The target is a bacterial Trm112 family protein.

Target sequence: MGNQAPISEDLLNILRCPVGVHDKTKGDDPGRLRLVNNLWLVCDDSGYKYPIRDGIPVLLPEEGQKWKDVPESELPSVLPPESN

Starting binder: MEEKKKIALKYIERAKENPKELYDGAKELGFSEEVLEKLAKLIENGSSPKEVISYFISALAREIYND

Predicted starting complex, target first:
């Protein structure tokens, strides 16, 4: 069950990028996230990308910035354990 | 740790219909007093479910994955 979709579609539509959400120049509902490869949440407003680990999005600015310069097509398809 | 993840996911699912439950979840999970106060303020101020849920998940990720 947990291997099909990492989060529900309802949750995906609710979540907002912690960086992109503050950019009111992007409209009245900034920071929307897209699910990519059933593994990543991508914010088009900020360029930040966040992995989903154990069904929990790692929605942290530090994490999103780490992947900002990695094109969406080059995001890893398997996440190693990050660390401690 | 794994037990905290299971509890958190349960509250996140419930919060889709009632974001106020996230305060109770944060208390059960032992989140810091600072997080509890911020969450309570968001709920009391009538912040959107999107804002409340997203804050909770960021706080959770900080507790579990970020050092």
């Amino acid at each position: 069950m947990g291997n099909q979709a990492p989060i529900s579609e309802d949750l995906l539509n609710i979540l907002r990028c912690p960086v992109g959400v503050h950019d009111k120049t992007k409209g009245d509902d900034p920071g929307r996230l897209r699910l990519v490869n059933n593994l990543w949440l991508v914010c088009d407003d900020s360029g930040y990308k966040y992995p989903i680990r154990d069904g929990i999005p790692v929605l942290l600015p530090e994490e999103g910035q780490k992947w900002k310069d990695v094109p969406e097509s080059e995001l890893p398809s398997v996440l190693p354990p990050e660390s401690n | 740790m794994e037990e905290k993840k299971k509890i958190a996911l349960k509250y996140i699912e419930r919060a889709k219909e009632n974001p106020k439950e996230l305060y109770d979840g944060a208390k059960e999970l032992g989140f810091s007093e600072e997080v509890l106060e911020k969450l309570a303020k968001l709920i009391e101020n009538g912040s959107s479910p999107k804002e409340v849920i997203s804050y909770f998940i960021s706080a959770l990720a900080r507790e579990i994955y970020n050092d």

All structures and binding changes described here are computed predictions, not experimental observations.

Problem: The binder's Ile12 rests on target Leu11, its Ile53 on Ile14, and its Ala61 on Val58 and Leu60. Does changing isoleucine 12 to alanine, isoleucine 53 to arginine and alanine 61 to arginine leave binding intact?

Solution: No, it impairs predicted binding, and the starting binder remains the baseline. The mutant cannot be placed reliably on the target, so its contacts are unknown. Shrinking one nonpolar side chain and setting two charges against greasy surfaces plausibly disrupts the fit.

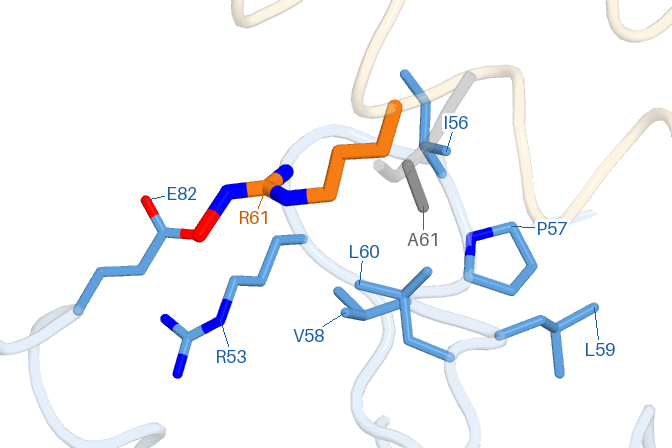
Alanine 61 to arginine, with the old side chain gray, the new one orange, and target residues, including Val58 and Leu60, blue. Dashes in these pictures mark polar contacts in a single prediction; only those that persist from model to model count as bonds in the text.

Problem: In the binder's first helix, Lys16 hydrogen-bonds to target Ser8 and lies against Asp10 and Ile14. Can you tell whether changing lysine 16 to leucine affects binding?

Solution: It seems to: predicted binding improves, and this mutant becomes the baseline. Leu16 meets target Asp10 and Leu11. Covering the nonpolar Leu11 is apparently worth more than the lost hydrogen bond.

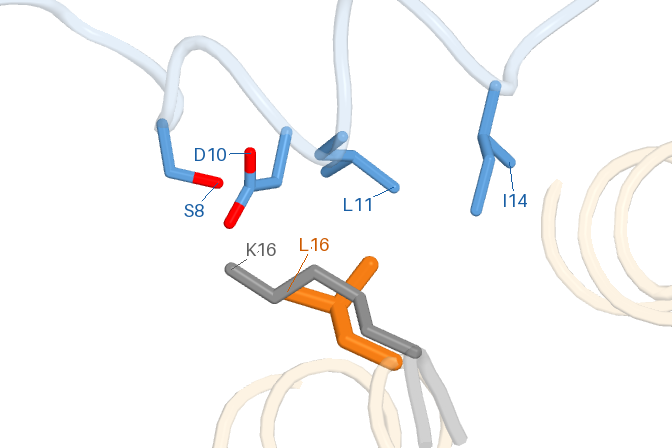
Lysine 16 to leucine, beside target Ser8, Asp10, Leu11 and Ile14.

Problem: Binder Leu9 touches target Gly55 and Ile56, Leu16 touches Asp10 and Leu11, and Arg62 lies on Leu60 while forming a salt bridge with target Glu62. How does changing leucine 9 to tyrosine, leucine 16 to tyrosine and arginine 62 to methionine alter affinity?

Solution: It is predicted to lower it, so the baseline stays. Tyr9 reaches target Leu11 and hydrogen-bonds to the Gly55 backbone, Tyr16 trades Leu11 for Ile14, and Met62 keeps only Leu60. Binder Ile12 and Ile57 also lose Leu11, and Lys5 exchanges its salt bridge with target Asp54 for a backbone hydrogen bond. Disturbed packing and lost charge pairs may both contribute.

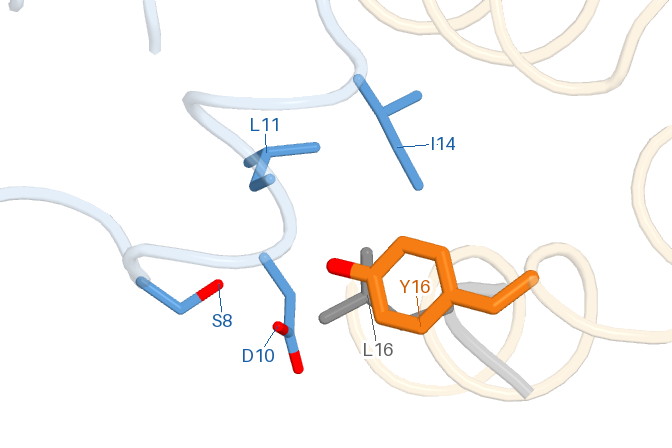
Leucine 16 to tyrosine, near target Asp10, Leu11 and Ile14.

Problem: Lys50, in the binder's fourth helix, contacts target Ile14 and Arg16 and forms a salt bridge with Asp29. Does changing lysine 50 to alanine leave binding intact?

Solution: Yes, predicted binding is essentially untouched, and the substitution is not kept. Ala50 reaches only Ile14. Losing the attraction to Asp29 may be offset by relieving repulsion from Arg16.

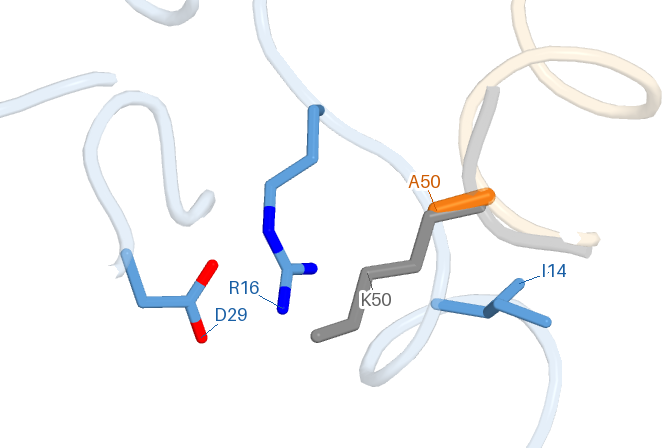
Lysine 50 to alanine, with target Ile14, Arg16 and Asp29.

Problem: One helical turn along, binder Ile53 leans on target Ile14. Can you tell whether changing isoleucine 53 to threonine affects binding?

Solution: It seems to: modelled binding weakens, so isoleucine stays. Thr53 still touches Ile14, but a smaller, more polar side chain is probably a poorer partner for that hydrocarbon surface.

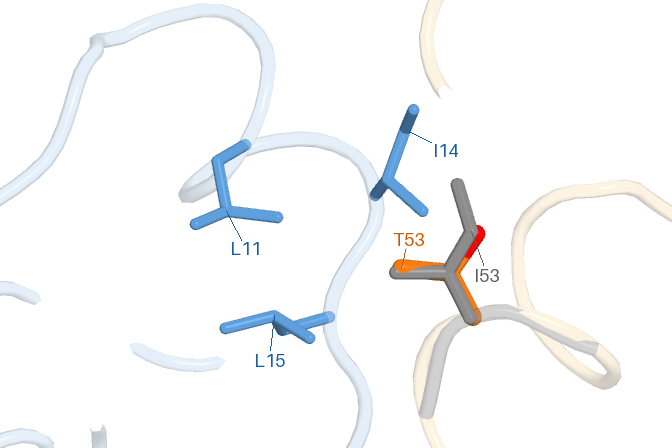
Isoleucine 53 to threonine, near target Leu11, Ile14 and Leu15.

Problem: In the same binder helix, Pro49 grazes target Ile14, Ser54 hydrogen-bonds to the Arg16 backbone, and Ile57 sits among Leu11, Leu15, Pro57 and Leu59 of the target. How does changing proline 49 to lysine, serine 54 to asparagine and isoleucine 57 to valine alter affinity?

Solution: It is predicted to raise it, and all three enter the baseline. Lys49 settles against Ile14, while Asn54 hydrogen-bonds to the backbones of Ile14 and Arg16 and touches Leu15. Val57 retains target Leu15 and Pro57. Asparagine's amide, both donor and acceptor, may suit the exposed backbone of this loop, though its contribution is not isolated.

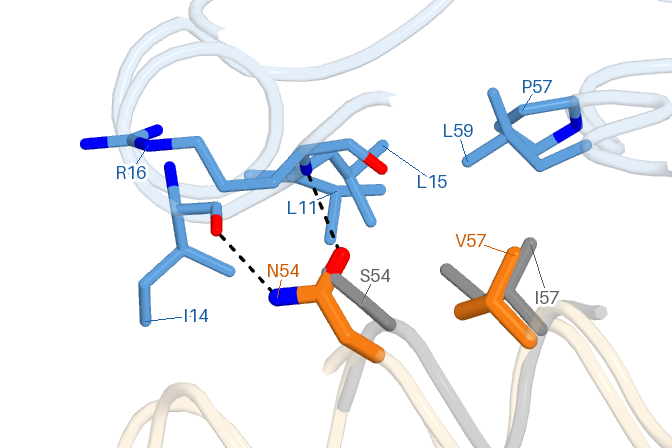
Isoleucine 57 to valine and serine 54 to asparagine, with target Ile14, Leu15, Arg16 and Pro57.

Problem: Binder Glu2 lies near the similarly charged target Asp54, Leu16 covers Asp10 and Leu11, and Asn54 holds the backbone of target Ile14 and Arg16. Does changing glutamate 2 to histidine, leucine 16 to lysine and asparagine 54 to glycine leave binding intact?

Solution: No, computed binding suffers, and the baseline stands. His2 has no lasting contact, Lys16 regains target Ser8 but leaves Leu11, and Gly54 only brushes Leu15. Lysine has already fared worse than leucine at position 16, and removing the amide's hydrogen bonds probably adds to the cost.

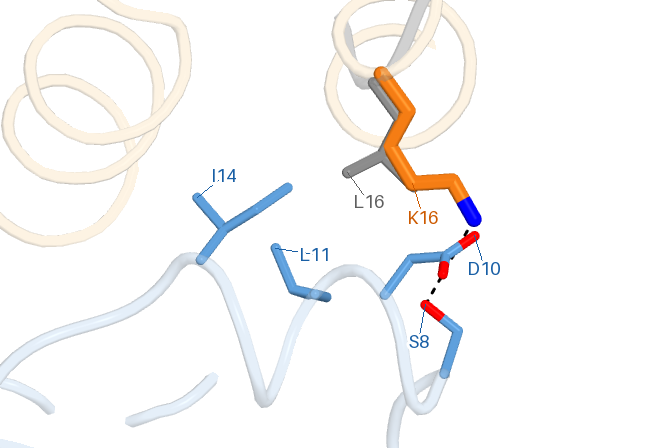
Leucine 16 to lysine, beside target Ser8, Asp10 and Leu11.

Problem: In the current baseline, binder Arg62 rests on target Leu60 without a salt bridge. Can you tell whether changing arginine 62 to histidine affects binding?

Solution: It doesn't appear to in the prediction, so arginine stays. His62 also rests on Leu60, which may be enough here, even though binder Ser58 loses its hydrogen bond to the target's Leu59 backbone.

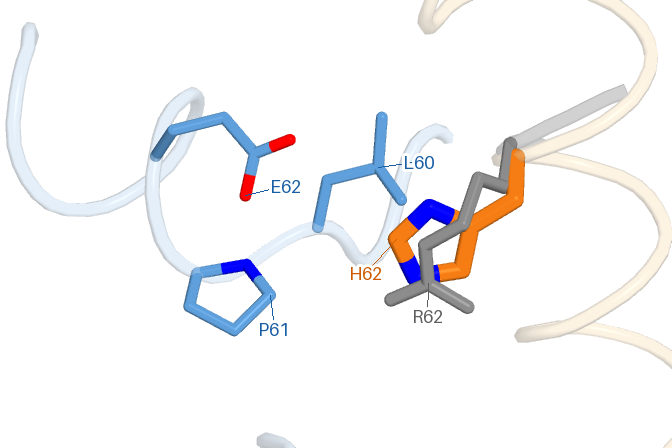
Arginine 62 to histidine, with target Leu60, Pro61 and Glu62.

Problem: Binder Leu9 touches target Gly55 and Ile56, binder Leu60 also touches Ile56, and Ile64 makes a backbone hydrogen bond with target Asn84. How does changing leucine 9 to proline, leucine 60 to phenylalanine and isoleucine 64 to methionine alter affinity?

Solution: The expected affinity falls, and the mutant is set aside. Pro9 and Phe60 keep Ile56, but Met64 has no stable partner and binder Lys5 slips off Ile56. New contacts from binder Glu13 to target Ser8 and Leu11 evidently do not compensate. Proline, lacking a backbone amide hydrogen, may distort the first helix.

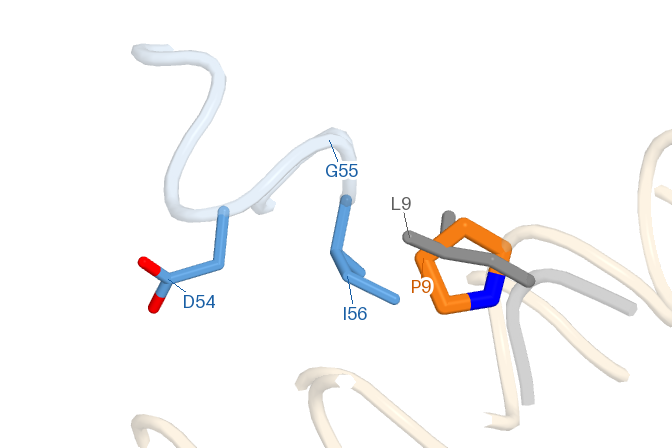
Leucine 9 to proline, near target Asp54, Gly55 and Ile56.

Problem: Binder Leu16 meets target Asp10 and Leu11, Ala61 meets Val58 and Leu60, and Asn66, in the binder's tail, hydrogen-bonds to target Glu62. Does changing leucine 16 to tyrosine, alanine 61 to phenylalanine and asparagine 66 to leucine leave binding intact?

Solution: No, it impairs modelled binding, and none is kept. Tyr16 adds target Ile14 and Phe61 adds Arg53, while Leu66 merely skims Leu60. Binder Tyr65 loses its hold on Arg53, and Ser58 its bond to Leu59. A ring at position 61 may crowd its neighbours away from the target.

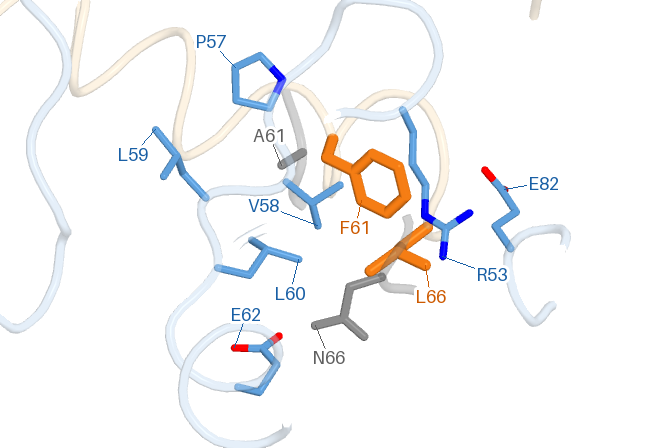
Alanine 61 to phenylalanine and asparagine 66 to leucine, with target Arg53, Val58, Leu60 and Glu62.

Problem: Binder Asn54 bonds to the target backbone on either side of Leu15, and binder Leu60 lies on target Ile56. Can you tell whether changing asparagine 54 to methionine and leucine 60 to tyrosine affects binding?

Solution: It seems to: predicted binding weakens, leaving the baseline as it is. Met54 touches target Leu15, Arg16 and Leu59 without hydrogen bonds. Tyr60 keeps Ile56, but binder Lys5 and Tyr65 lose it, and Val57 loses target Pro57. Either the missing amide or the extra bulk could be responsible.

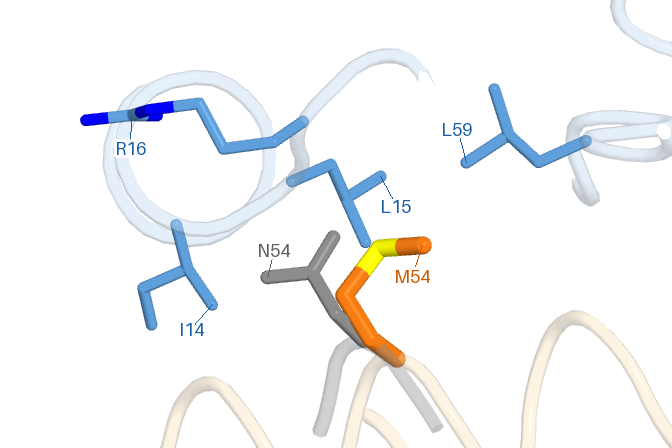
Asparagine 54 to methionine, near target Ile14, Leu15, Arg16 and Leu59.

Problem: Binder Leu16 contacts target Asp10 and Leu11, while Val57 fits against target Leu15 and Pro57. How does changing leucine 16 to isoleucine and valine 57 to tryptophan alter affinity?

Solution: It lowers the computed affinity, so neither is adopted. Ile16 keeps the same partners. Trp57 adds target Leu11, Ile56 and Leu59 and hydrogen-bonds to the Pro57 backbone. However, binder Ser58, Leu60 and Ala61 lose target Leu59, Ile56 and Val58, respectively, suggesting that the large ring props the helix away.

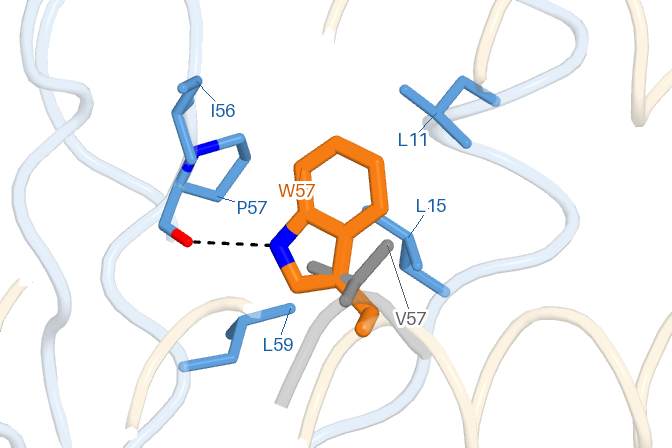
Valine 57 to tryptophan, among target Leu11, Leu15, Ile56, Pro57 and Leu59.

Problem: Binder Ser58 hydrogen-bonds to the backbone of target Leu59. Does changing serine 58 to isoleucine leave binding intact?

Solution: Yes, modelled binding is about the same, and serine stays. Ile58 lightly brushes target Pro18, Leu59 and Leu60. The hydrogen bond may be worth little, or these faint nonpolar contacts may replace it.

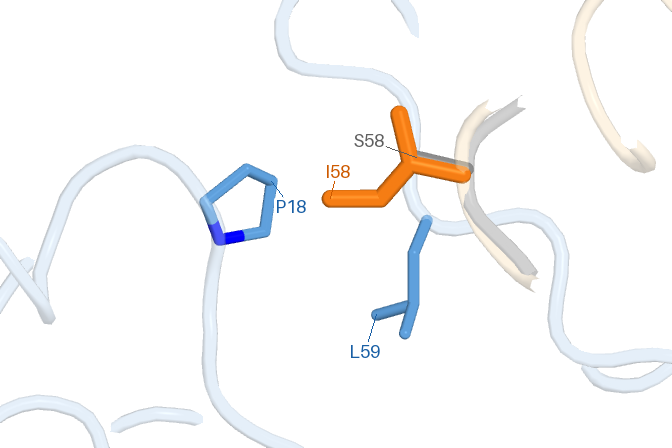
Serine 58 to isoleucine, beside target Pro18 and Leu59.

Problem: Glu37, in the binder's third helix, makes no persistent contact with the target. Can you tell whether changing glutamate 37 to aspartate affects binding?

Solution: It doesn't appear to: predicted binding holds level, and the baseline is unchanged. Asp37 keeps the charge and likewise stays off the target, which probably explains the indifference.

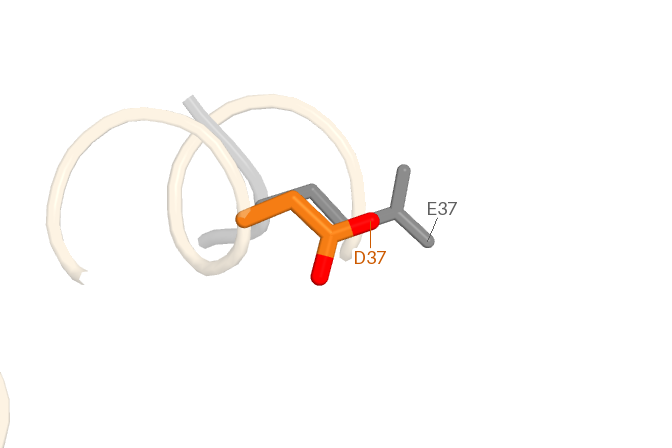
Glutamate 37 to aspartate, with no target residue near enough to show.

Problem: At the binder's far end, Glu63 and Asp67 have no regular target partners, while Asn66 hydrogen-bonds to target Glu62. How does changing glutamate 63 to aspartate, asparagine 66 to serine and aspartate 67 to asparagine alter affinity?

Solution: The expected affinity rises, and all three join the baseline. Asp63 and Asn67 remain unengaged, and Ser66 only grazes target Leu60 and Glu62, so the contacts do not explain the gain. Shedding a negative charge might help against this acidic target.

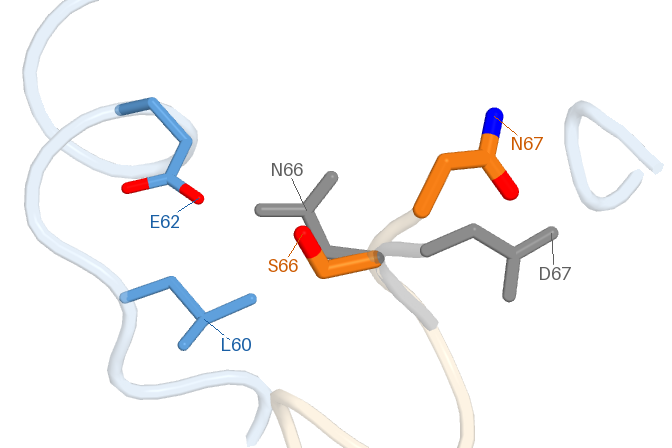
Asparagine 66 to serine and aspartate 67 to asparagine, with target Leu60 and Glu62.

Problem: Binder Ala15 has no firm target contact, whereas Tyr65 lies against target Arg53, Ile56, Val58 and Glu82 and hydrogen-bonds to the Arg53 backbone. Does changing alanine 15 to glycine and tyrosine 65 to tryptophan leave binding intact?

Solution: Yes, and it improves predicted binding, making this the new baseline. Gly15 stays out of contact. Trp65 keeps the same neighbours but hydrogen-bonds to Glu82 instead. Its broader ring is the likelier source of the gain, although neither substitution is tested alone.

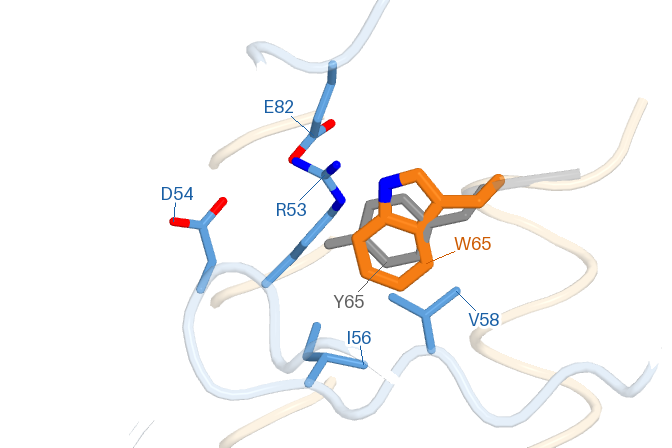
Tyrosine 65 to tryptophan, among target Arg53, Ile56, Val58 and Glu82.

Problem: Binder Glu2 sits near target Asp54, Lys5 touches Ile56 and forms salt bridges with Asp54 and Glu82, and Ile53 leans on Ile14. Can you tell whether changing glutamate 2 to arginine, lysine 5 to threonine and isoleucine 53 to methionine affects binding?

Solution: It seems to: computed binding weakens, and the baseline holds. Arg2 finds no stable partner, and Thr5 touches Asp54 and Ile56 without salt bridges. Met53 adds target Leu11, while target Ile14 gains binder Leu16 and loses Lys49. Removing the charge pairs of Lys5 is a plausible cause.

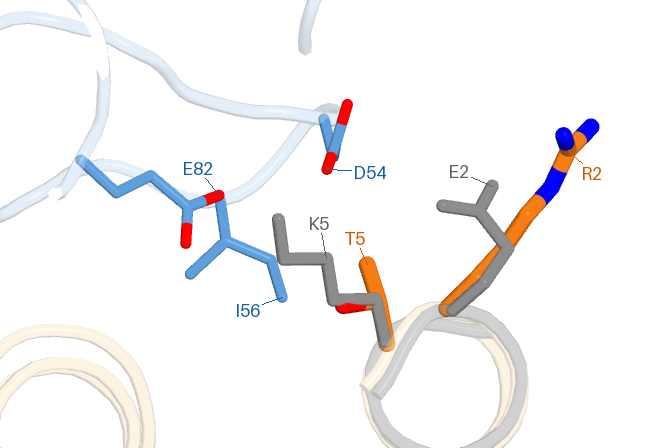
Lysine 5 to threonine and glutamate 2 to arginine, near target Asp54, Ile56 and Glu82.

Problem: Binder Ala8 just reaches target Ile56, Lys50 contacts Ile14, Arg16 and Asp29, and Val52 has no consistent target partner. How does changing alanine 8 to glycine, lysine 50 to alanine and valine 52 to isoleucine alter affinity?

Solution: It is predicted to leave it about unchanged, so none is carried forward. Gly8 and Ile52 do not engage the target, and Ala50 keeps only Ile14. As before, the attraction and repulsion at position 50 may cancel.

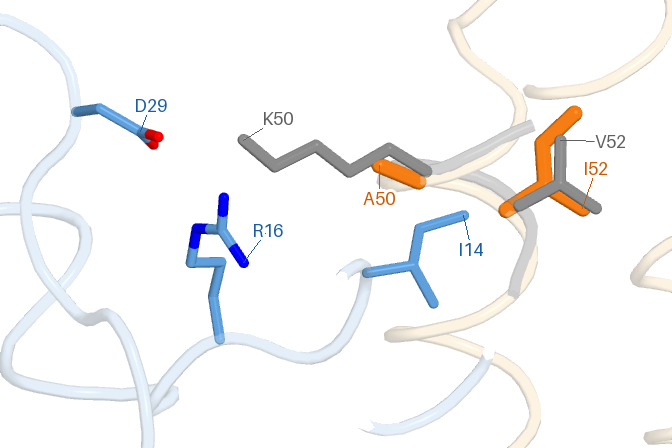
Lysine 50 to alanine and valine 52 to isoleucine, with target Ile14, Arg16 and Asp29.

The best design is the baseline that gains Gly15 and Trp65, on top of Leu16, Lys49, Asn54, Val57, Asp63, Ser66 and Asn67. It is predicted to bind far better than the starting binder, with a confidently modelled interface.

Final binder: MEEKKKIALKYIERGLENPKELYDGAKELGFSEEVLEKLAKLIENGSSKKEVINYFVSALARDIWSN

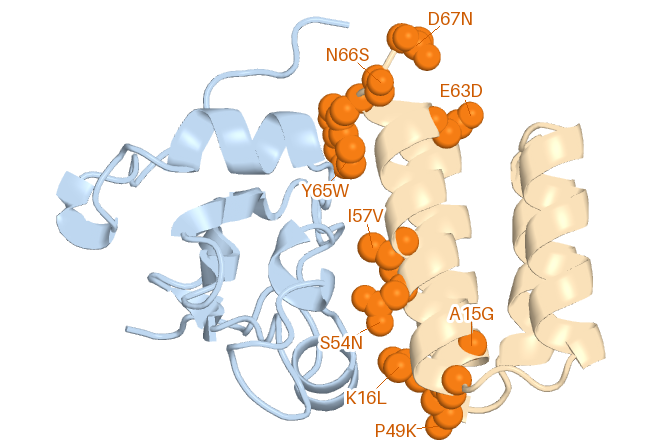
The final complex, with the target pale blue, the binder pale orange and the side chains that differ from the start as orange spheres.

Against this target, the predictions favor a binder whose first and fourth helices cover two nonpolar stretches. Target Leu11, Ile14 and Leu15 are met by aliphatic side chains at binder positions 12, 16, 53 and 57. Single substitutions support leucine over lysine at 16 and isoleucine over threonine at 53. The target stretch from Ile56 to Leu60 is met by binder Leu9, Val57, Leu60, a small Ala61 and a broad aromatic Trp65.

Around that core, the favored designs have asparagine at 54 to bond with the target backbone, lysine at 5 to pair with target Asp54 and Glu82, and a less acidic tail. These preferences, like that for Trp65, are inferred from combined substitutions. Binder positions 37, 50, 58 and 62 tolerate the single replacements tried.

The predictions disfavor mutants that put arginine on the nonpolar patches, proline in the first helix, or large rings at positions 9, 16, 57, 60 or 61, though each of these comes with other changes. A bulkier side chain can gain contacts of its own while its neighbours lose theirs, so judge it by the fit of the whole interface.